How does a small helical protein get a grip on a surface made mostly of loops? The site considered here, on a DUF35 domain-containing protein from Streptomyces, mixes greasy side chains with exposed backbone and some acidic groups. A binder has to cover the nonpolar parts without stranding the polar ones, which give up their hydrogen bonds to water when buried. All structures and binding outcomes here are computed, not measured.

The target sequence, which may be a single domain of the protein: MGSGNTWWAGPSGKTEGREALLRMMRRGGEHAEPALVVCRWCGADEFEVVARECFCVGCCLPLGVPNGWEDGFPGQFPWRLEPTAAPLPPATPGPRIRREEVCWCPGGHGVFETAVAYALEDGRVRGLTVGLRCPEDGTMHLYIDDARVVPVPS

The starting design, an 81-residue minibinder: RRMTRREAENTLEMMEDMLEEIEEEADDDDEEAEEMVDELEENIEELREIIENNEEDFSDFREKAKRFYRMFRALMFYIRQ

A model of the two together, with the target as the first chain:
């Protein structure tokens, strides 16, 4: 059960909290192990989360942008997400960032450590799970729960 | 954590490269794609002005950068439909 507004308490210690985040995200079978995300461009390990995108606090590079920010999707961009069992968080098309699409922890914090887990099929990413941990209070959230990664036709 | 000037400058350069690459994919006679490219170019100029007019506070840069990436994504979806 990883619906969009459920947050779980986690360990306040950084190492233990990160391990708890990864455990929350583990899936069996052919899923890859979850991994914490570090921005490949600037090395930041915390993100602002808006409308299904995670923006690095350093350079603002979002996860899943193409052109070599290969956040598990080498050669698969552009793609879109489709829900499977759990609804996706809201994302309105267009450039404007809507306040209700910004992710906040229950304590009012908007910066998160982020972990991703991919479902692979024939070496391509077909599923995406994104987990968040608030570094201020250790609460954790399953932000995207095994969404299907669908290619956009070219 | 605060974005540094160097980070903002590097980010803008990357954005310029992204836009140049996608412009090559757009059909020359697709007016809608040209409009979207023009909007992205305007966003880049606004970002450049923020870098030029600020020494230490790039919070406005960060906000407009997120808009750039969302506009860029919309253009990518339009072109590759």

The binder's opening loop and first helix lie against the target loop running from Val57 to Pro62. Its third helix crosses the same loop and reaches the target's strand residues Glu48 and Phe55, along with another loop around Pro95. Each variant is made from the best design so far, the incumbent, and compared with it. Edits always refer to the binder.

Changing Glu7 to Ile, in the first helix, leaves the modelled interaction about as strong as before. The glutamate rests on target Gly58, whereas the isoleucine lies against neighboring Cys59. Meanwhile binder Arg1 leaves target Val57, and binder Thr11 loses its hydrogen bond to the Cys59 backbone. The nonpolar side chain brings no net gain, and the starting design stays.

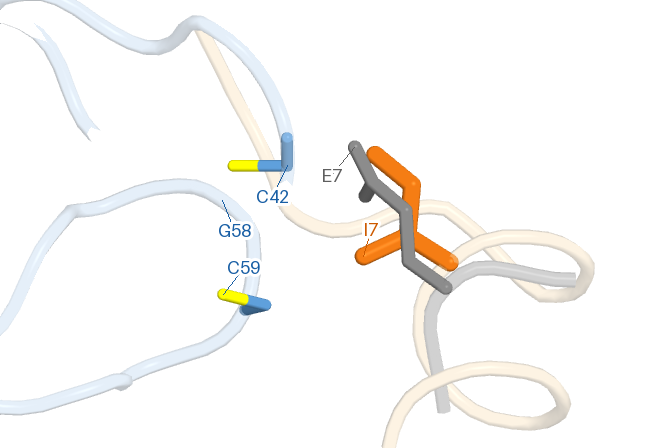
Glu7 to Ile near target Gly58 and Cys59, with the old side chain in gray, the new one in orange and target residues in blue. Here and below, any dashes link polar atoms that lie close in one sampled model; the description keeps to bonds found in a majority of the models.

Arg80 to Tyr, at the end of the third helix, also ranks level with the incumbent. The arginine only grazes target Phe77 and Pro78, and the tyrosine settles onto Pro78. Aromatic rings often pair well with proline, but this contact may be too peripheral to matter, and the edit is not kept.

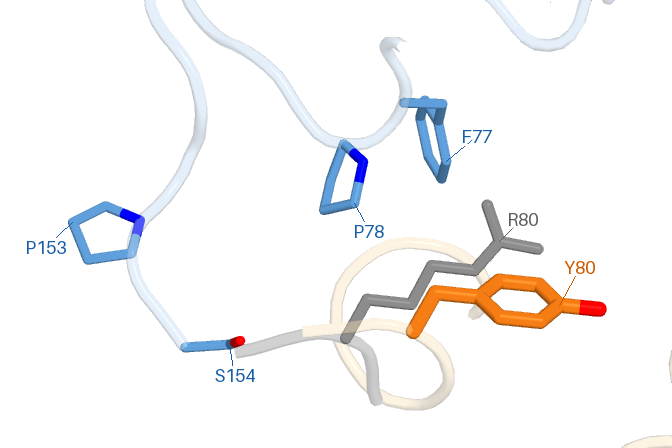
Arg80 to Tyr beside target Phe77 and Pro78.

With Tyr69 to Trp, in the third helix, the design is predicted to bind better. The tyrosine sits against target Phe55, Cys60, Leu61 and Pro62. Tryptophan gives up Phe55, keeps the others and forms a hydrogen bond to the Cys59 backbone, while binder Thr11 loses its own. An indole offers a broad nonpolar face with an NH donor on its edge, which plausibly suits a greasy loop with exposed carbonyls. Binder Arg70 also gains a hydrogen bond to the backbone of target Arg96. This variant becomes the incumbent.

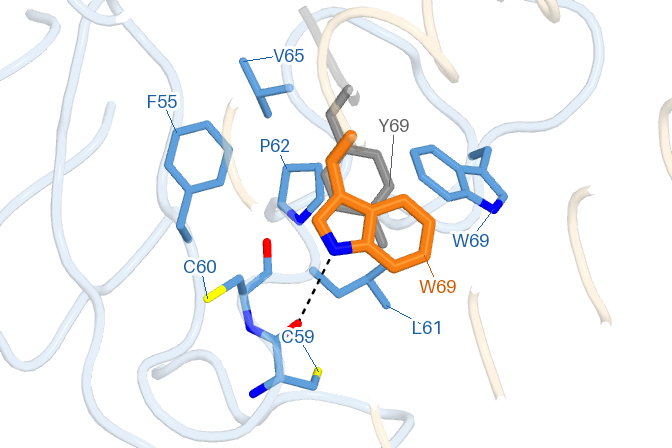
Tyr69 to Trp among target Phe55, Cys59, Cys60, Leu61 and Pro62.

Pairing Met3 to Tyr with Met18 to Phe is disfavored by the calculation. In the opening loop, tyrosine skims target residues Val57 to Cys60 as lightly as methionine does. In the first helix, Phe18 keeps the contact with the target's Trp69 and adds Trp41 and Leu61, though binder Arg1 comes away from Val57. The extra aromatic contact does not carry the pair, and neither edit can be blamed alone.

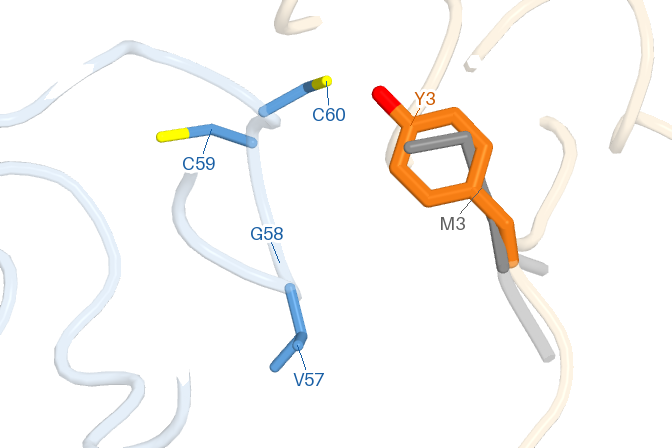
Met3 to Tyr alongside target Val57, Gly58, Cys59 and Cys60.

Arg1 to Asn weakens the modelled interaction. Both side chains touch target Val57, and the variant even picks up contacts elsewhere, including binder Thr11's hydrogen bond to Cys59. The edit removes a positive charge and shortens the side chain, but the contacts do not explain the decline.

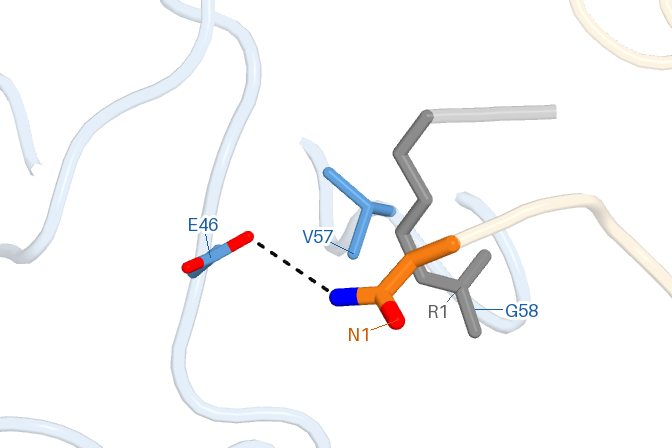
Arg1 to Asn near target Glu46, Val57 and Gly58.

When Met3 goes to Asp, the design ranks lower. Methionine brushes the target loop, while aspartate makes no lasting contact. Binder Arg1 loses Val57, and binder Trp69 shifts off Cys60 and onto Phe55. A small, charged group that prefers water may unsettle how this end of the binder sits.

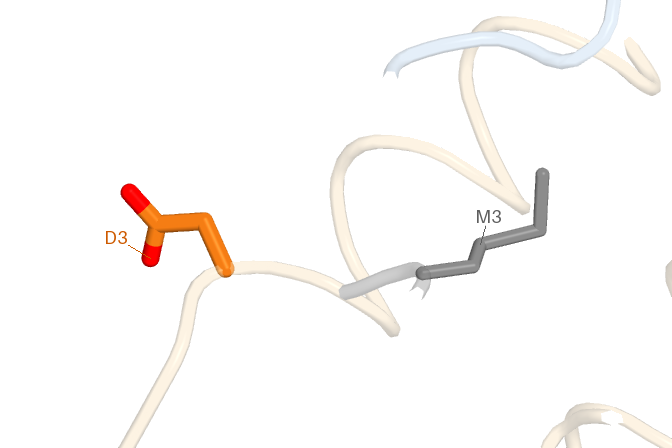
Met3 to Asp, with the old binder overlaid on the new pose and no target residue near enough to draw.

Arg1 to Trp together with Met14 to Tyr is much less likely to bind, by the model. Trp1 stays on target Val57 and adds a hydrogen bond to its backbone. In the first helix, Tyr14 keeps the methionine's contact with target Trp41 but trades Cys59 for Leu61. Rigid rings may fit less easily than the flexible chains they replace, although these contacts give no clear reason for so large a drop.

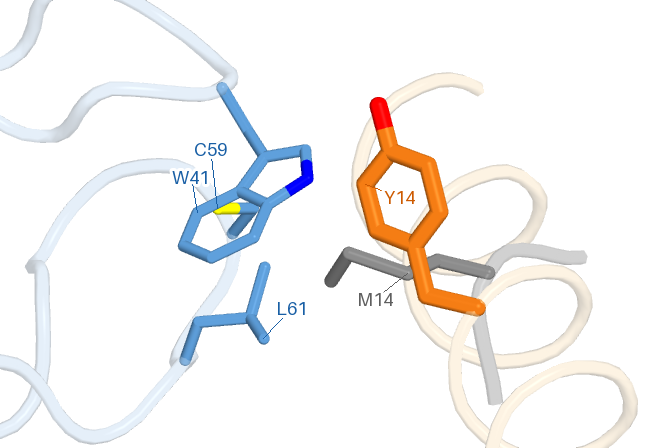
Met14 to Tyr beside target Trp41, Cys59 and Leu61.

The variant combining Lys66 to Gly and Phe77 to Ile, both in the third helix, is predicted to bind far worse. Lysine does double duty, pairing its charged tip with target Glu48 while its carbon chain lies on Phe55 and Ile97. Glycine loses the salt bridge, scarcely reaches the nonpolar residues and tends to destabilize helices. Ile77 keeps target Pro78 and exchanges Val152 for the target's own Phe77. Losing the lysine is the likelier cause, though it is not isolated here.

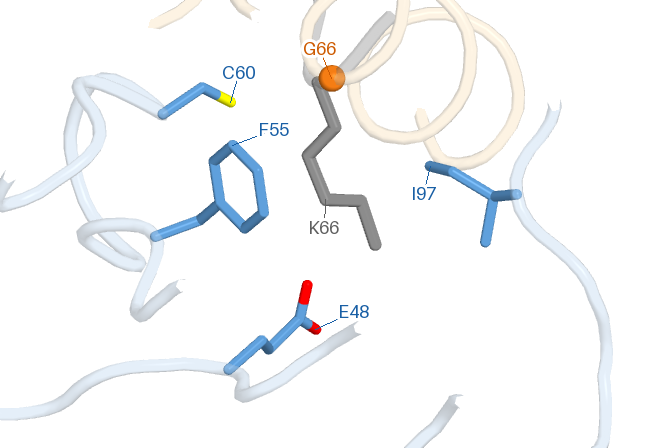
Lys66 to Gly amid target Glu48, Phe55, Cys60 and Ile97.

Glu7 to Ser with Arg73 to Leu makes no clear difference to the ranking. Serine turns a faint touch on target Gly58 into a backbone hydrogen bond. In the third helix, Leu73 gives up the arginine's salt bridge to target Glu53 and its contact with Asn67, meeting the target's Trp69 instead. Binder Arg70 loses its bridge to Glu53 too, so that acid appears dispensable, unless the gains mask the loss. The incumbent stands.

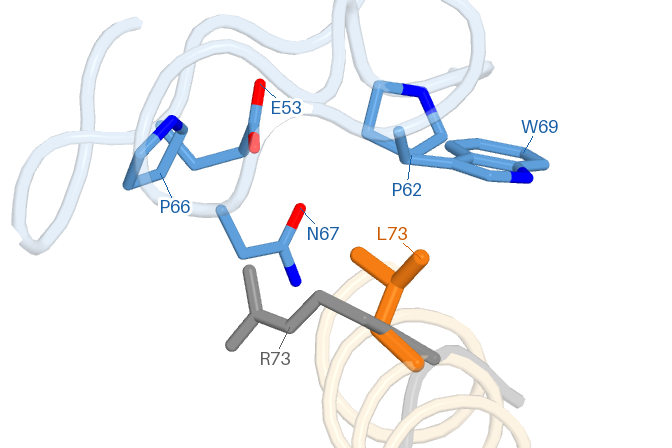
Arg73 to Leu near target Glu53, Asn67 and Trp69.

Ala65 to Asp, in the third helix, is strongly disfavored by the calculation. Either residue sits against target Cys60, but aspartate puts a carboxylate where a methyl group was, with no salt bridge to repay the cost of shedding water. Binder Trp69 loses its contact with Cys60 as well. This looks like a snug, nonpolar spot with little tolerance for an acid.

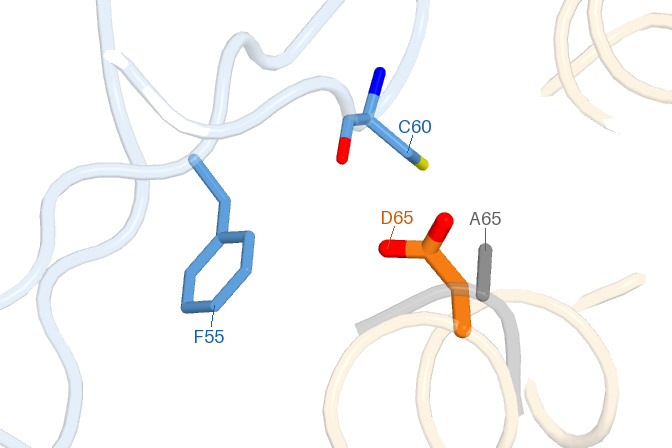
Ala65 to Asp next to target Phe55 and Cys60.

The calculation is indifferent to Glu7 to Thr, so the edit is set aside. Threonine reaches target Cys59, where glutamate only brushes Gly58. Around it, binder Thr11 swaps packing on Cys59 for a backbone hydrogen bond, and binder Met14 slips off that cysteine. As with isoleucine, contacts seem to be reshuffled without net benefit.

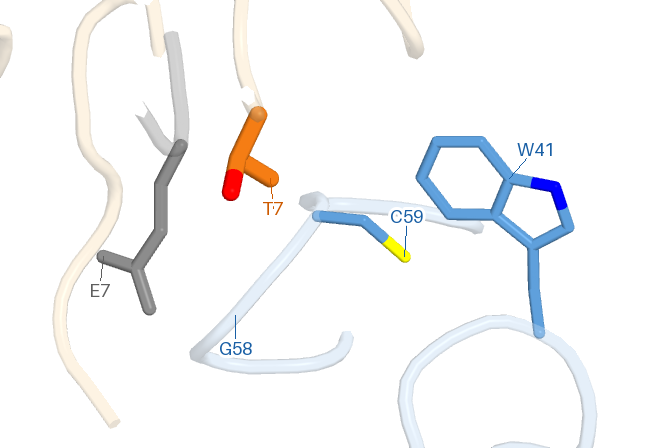
Glu7 to Thr near target Trp41, Gly58 and Cys59.

Replacing Arg70 with Trp, in the third helix, leaves predicted binding essentially unchanged. The arginine forms a salt bridge with target Glu53 and hydrogen bonds to the backbone of Thr92, Gly94 and Arg96. Tryptophan drops these, keeps the packing on Phe55, Pro95 and Ile97, and adds Pro66. Perhaps the nonpolar cover matters most, or more of it offsets the lost polar bonds. Arginine is retained.

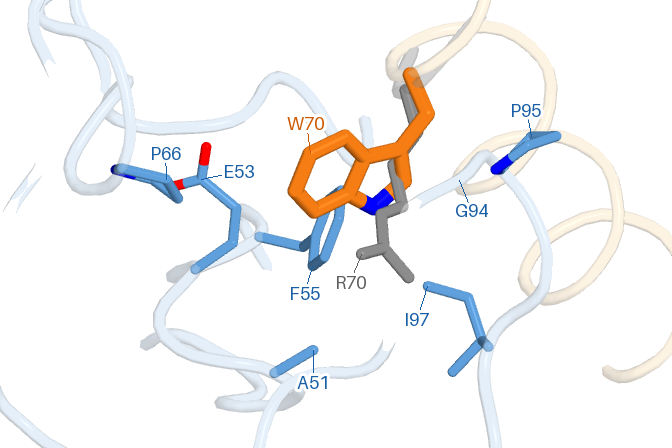
Arg70 to Trp among target Glu53, Phe55, Pro66, Pro95 and Ile97.

With Glu7 to Ala and Lys66 to Leu, the modelled interaction gets much weaker. Alanine, like the glutamate, hardly engages the target. Leucine preserves the lysine's contacts with target Phe55 and Ile97 and adds Cys60, but cannot pair with Glu48, and binder Trp69 loses Cys60. Since position 7 has tolerated other edits, the likely lesson is that nonpolar packing alone is not enough at position 66.

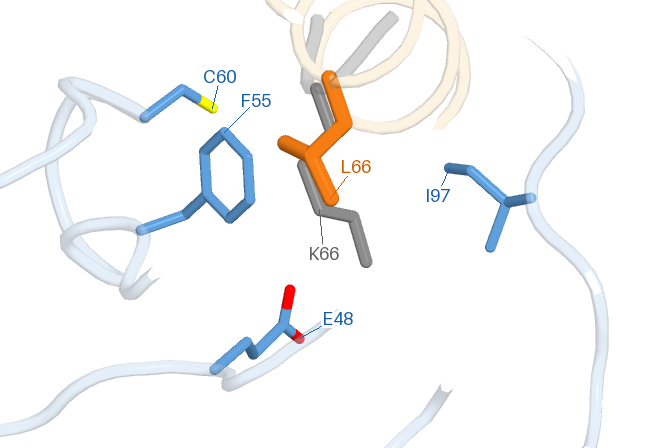
Lys66 to Leu surrounded by target Glu48, Phe55, Cys60 and Ile97.

Met3 to His plus Arg73 to Tyr ranks below the incumbent. Histidine engages more than methionine does, hydrogen bonding to the target's Gly58 backbone and resting on Cys59 and Cys60. Tyr73 loses Glu53, keeps Asn67 and adds the target's Trp69. However, binder Thr11 and Met14 stop packing on Cys59, and binder Trp69 leaves Cys60. The new contacts may come at the expense of better ones.

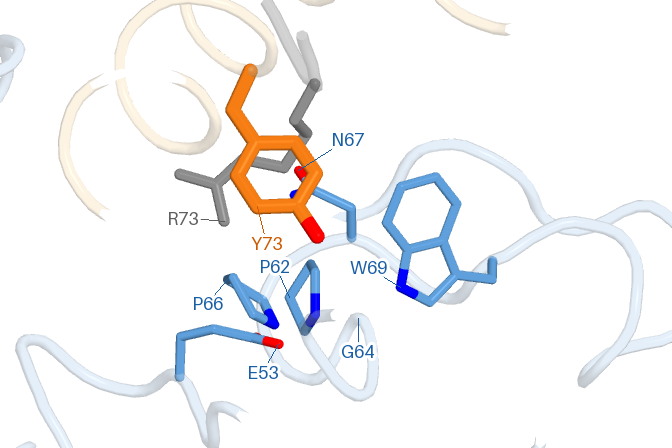
Arg73 to Tyr near target Glu53, Asn67 and Trp69.

Making both Lys66 to Gln and Trp69 to Leu leaves the design far less likely to bind, by the model. Glutamine reduces the salt bridge with target Glu48 to a neutral hydrogen bond, holding Phe55 but losing Ile97. Leucine touches target Phe55, Pro62 and Trp69, but abandons Cys60, Leu61 and the hydrogen bond to Cys59. Both edits strip away central interactions, and their shares of the loss cannot be separated.

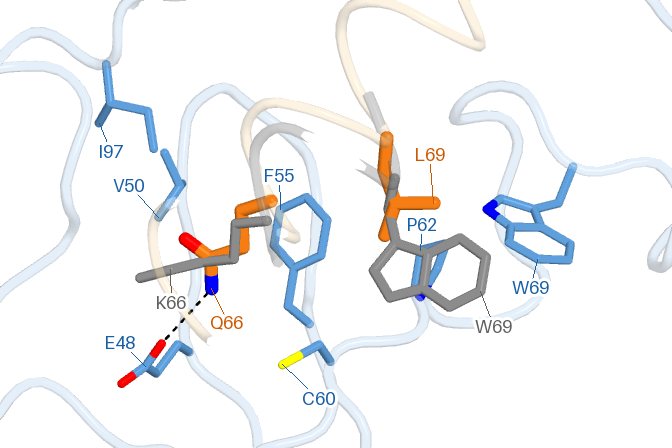
Trp69 to Leu and Lys66 to Gln, with target Glu48, Phe55, Cys60, Pro62 and Ile97.

Thr11 to Met, in the first helix, ranks far lower. Threonine rests on target Cys59, and the longer methionine extends onto Cys60 too. As it does, binder Ala65 and Trp69 both lose Cys60, and binder Met14 loses Cys59. The methionine seems to intrude on space its neighbors already use, prying the third helix off the loop.

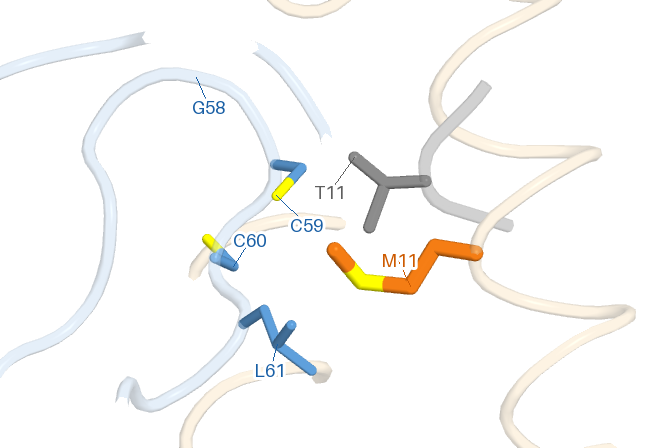
Thr11 to Met against the target loop from Gly58 to Leu61.

Arg67 to Glu combined with Arg73 to Phe is favored by the calculation. Arg67 only skims target Pro95, Arg96 and Ile97, whereas glutamate lies against the proline and arginine and hydrogen bonds to the Ile97 backbone. Removing a positive charge near Arg96 may also help. Phe73 exchanges Glu53 and Asn67 for target Pro62, a natural partner for a flat ring. The gain comes despite binder Glu63 now sitting near the like-charged target Glu48. Neither edit is tested alone, and both pass into the new incumbent.

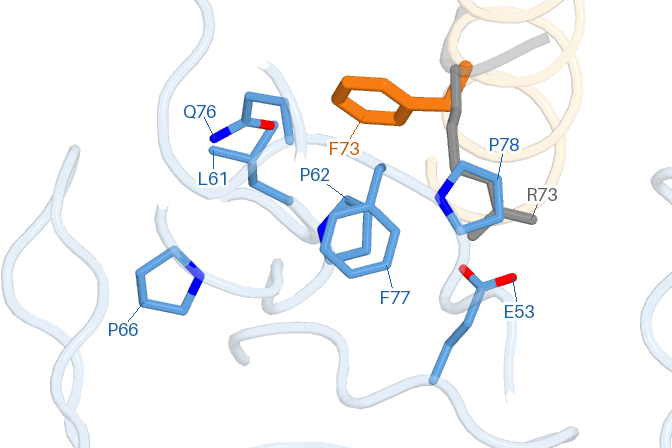
Arg73 to Phe near target Glu53, Leu61, Pro62 and Pro66.

Glu63 to Arg with Arg80 to Tyr is predicted to bind about as well as that incumbent. Arg63 removes the like-charge encounter with target Glu48 but finds no stable partner, and position 80 stays clear of the target with either side chain. The apparent repulsion probably costs little, and neither edit is kept.

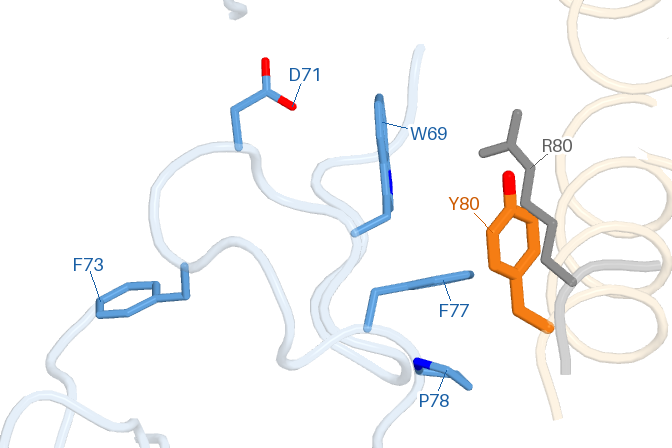
Arg80 to Tyr, with target Trp69, Phe77 and Pro78.

The best design overall carries Tyr69 to Trp, Arg67 to Glu and Arg73 to Phe. It is predicted to bind far better than the starting design, and its interface is modelled with confidence.

Its sequence: RRMTRREAENTLEMMEDMLEEIEEEADDDDEEAEEMVDELEENIEELREIIENNEEDFSDFREKAKEFWRMFFALMFYIRQ

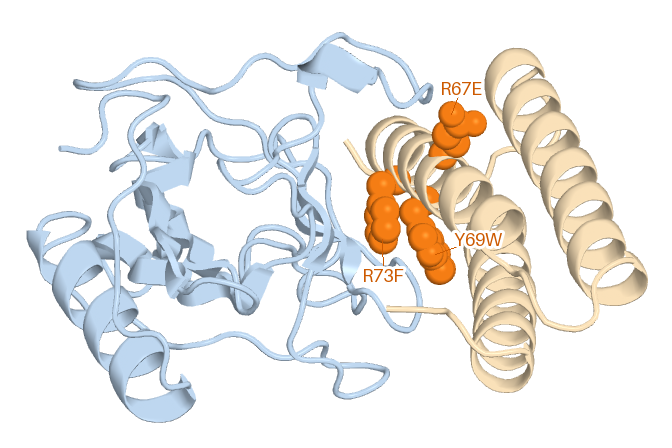
The final complex, with the target in pale blue, the binder in pale orange and the side chains changed from the start as orange spheres.

For this target, the predictions favor a close fit around the loop from Cys59 to Pro62. On the binder, that means tryptophan at 69 to combine packing with a backbone hydrogen bond, a small uncharged residue such as alanine at 65, and a compact one such as threonine at 11. They also favor lysine at 66, bridging to target Glu48 while covering Phe55 and Ile97, although every replacement there came with a second edit. Binder Arg62 pairs with the same acid but is untested.

Further along the helix, binder Glu67 against the target's Pro95 loop and binder Phe73 on target Pro62 are favored as a pair. Position 70 accepts arginine or tryptophan, both of which cover nonpolar surface, while positions 7, 63 and 80 show little preference among the residues tried. Binder Arg1, Met3, Met14 and Met18 are best left alone on this evidence. Above all, the predictions argue against an acid at 65, a long side chain at 11, losing the positive charge at 66, and new contacts that pull the binder's Trp69 off the target's Cys60.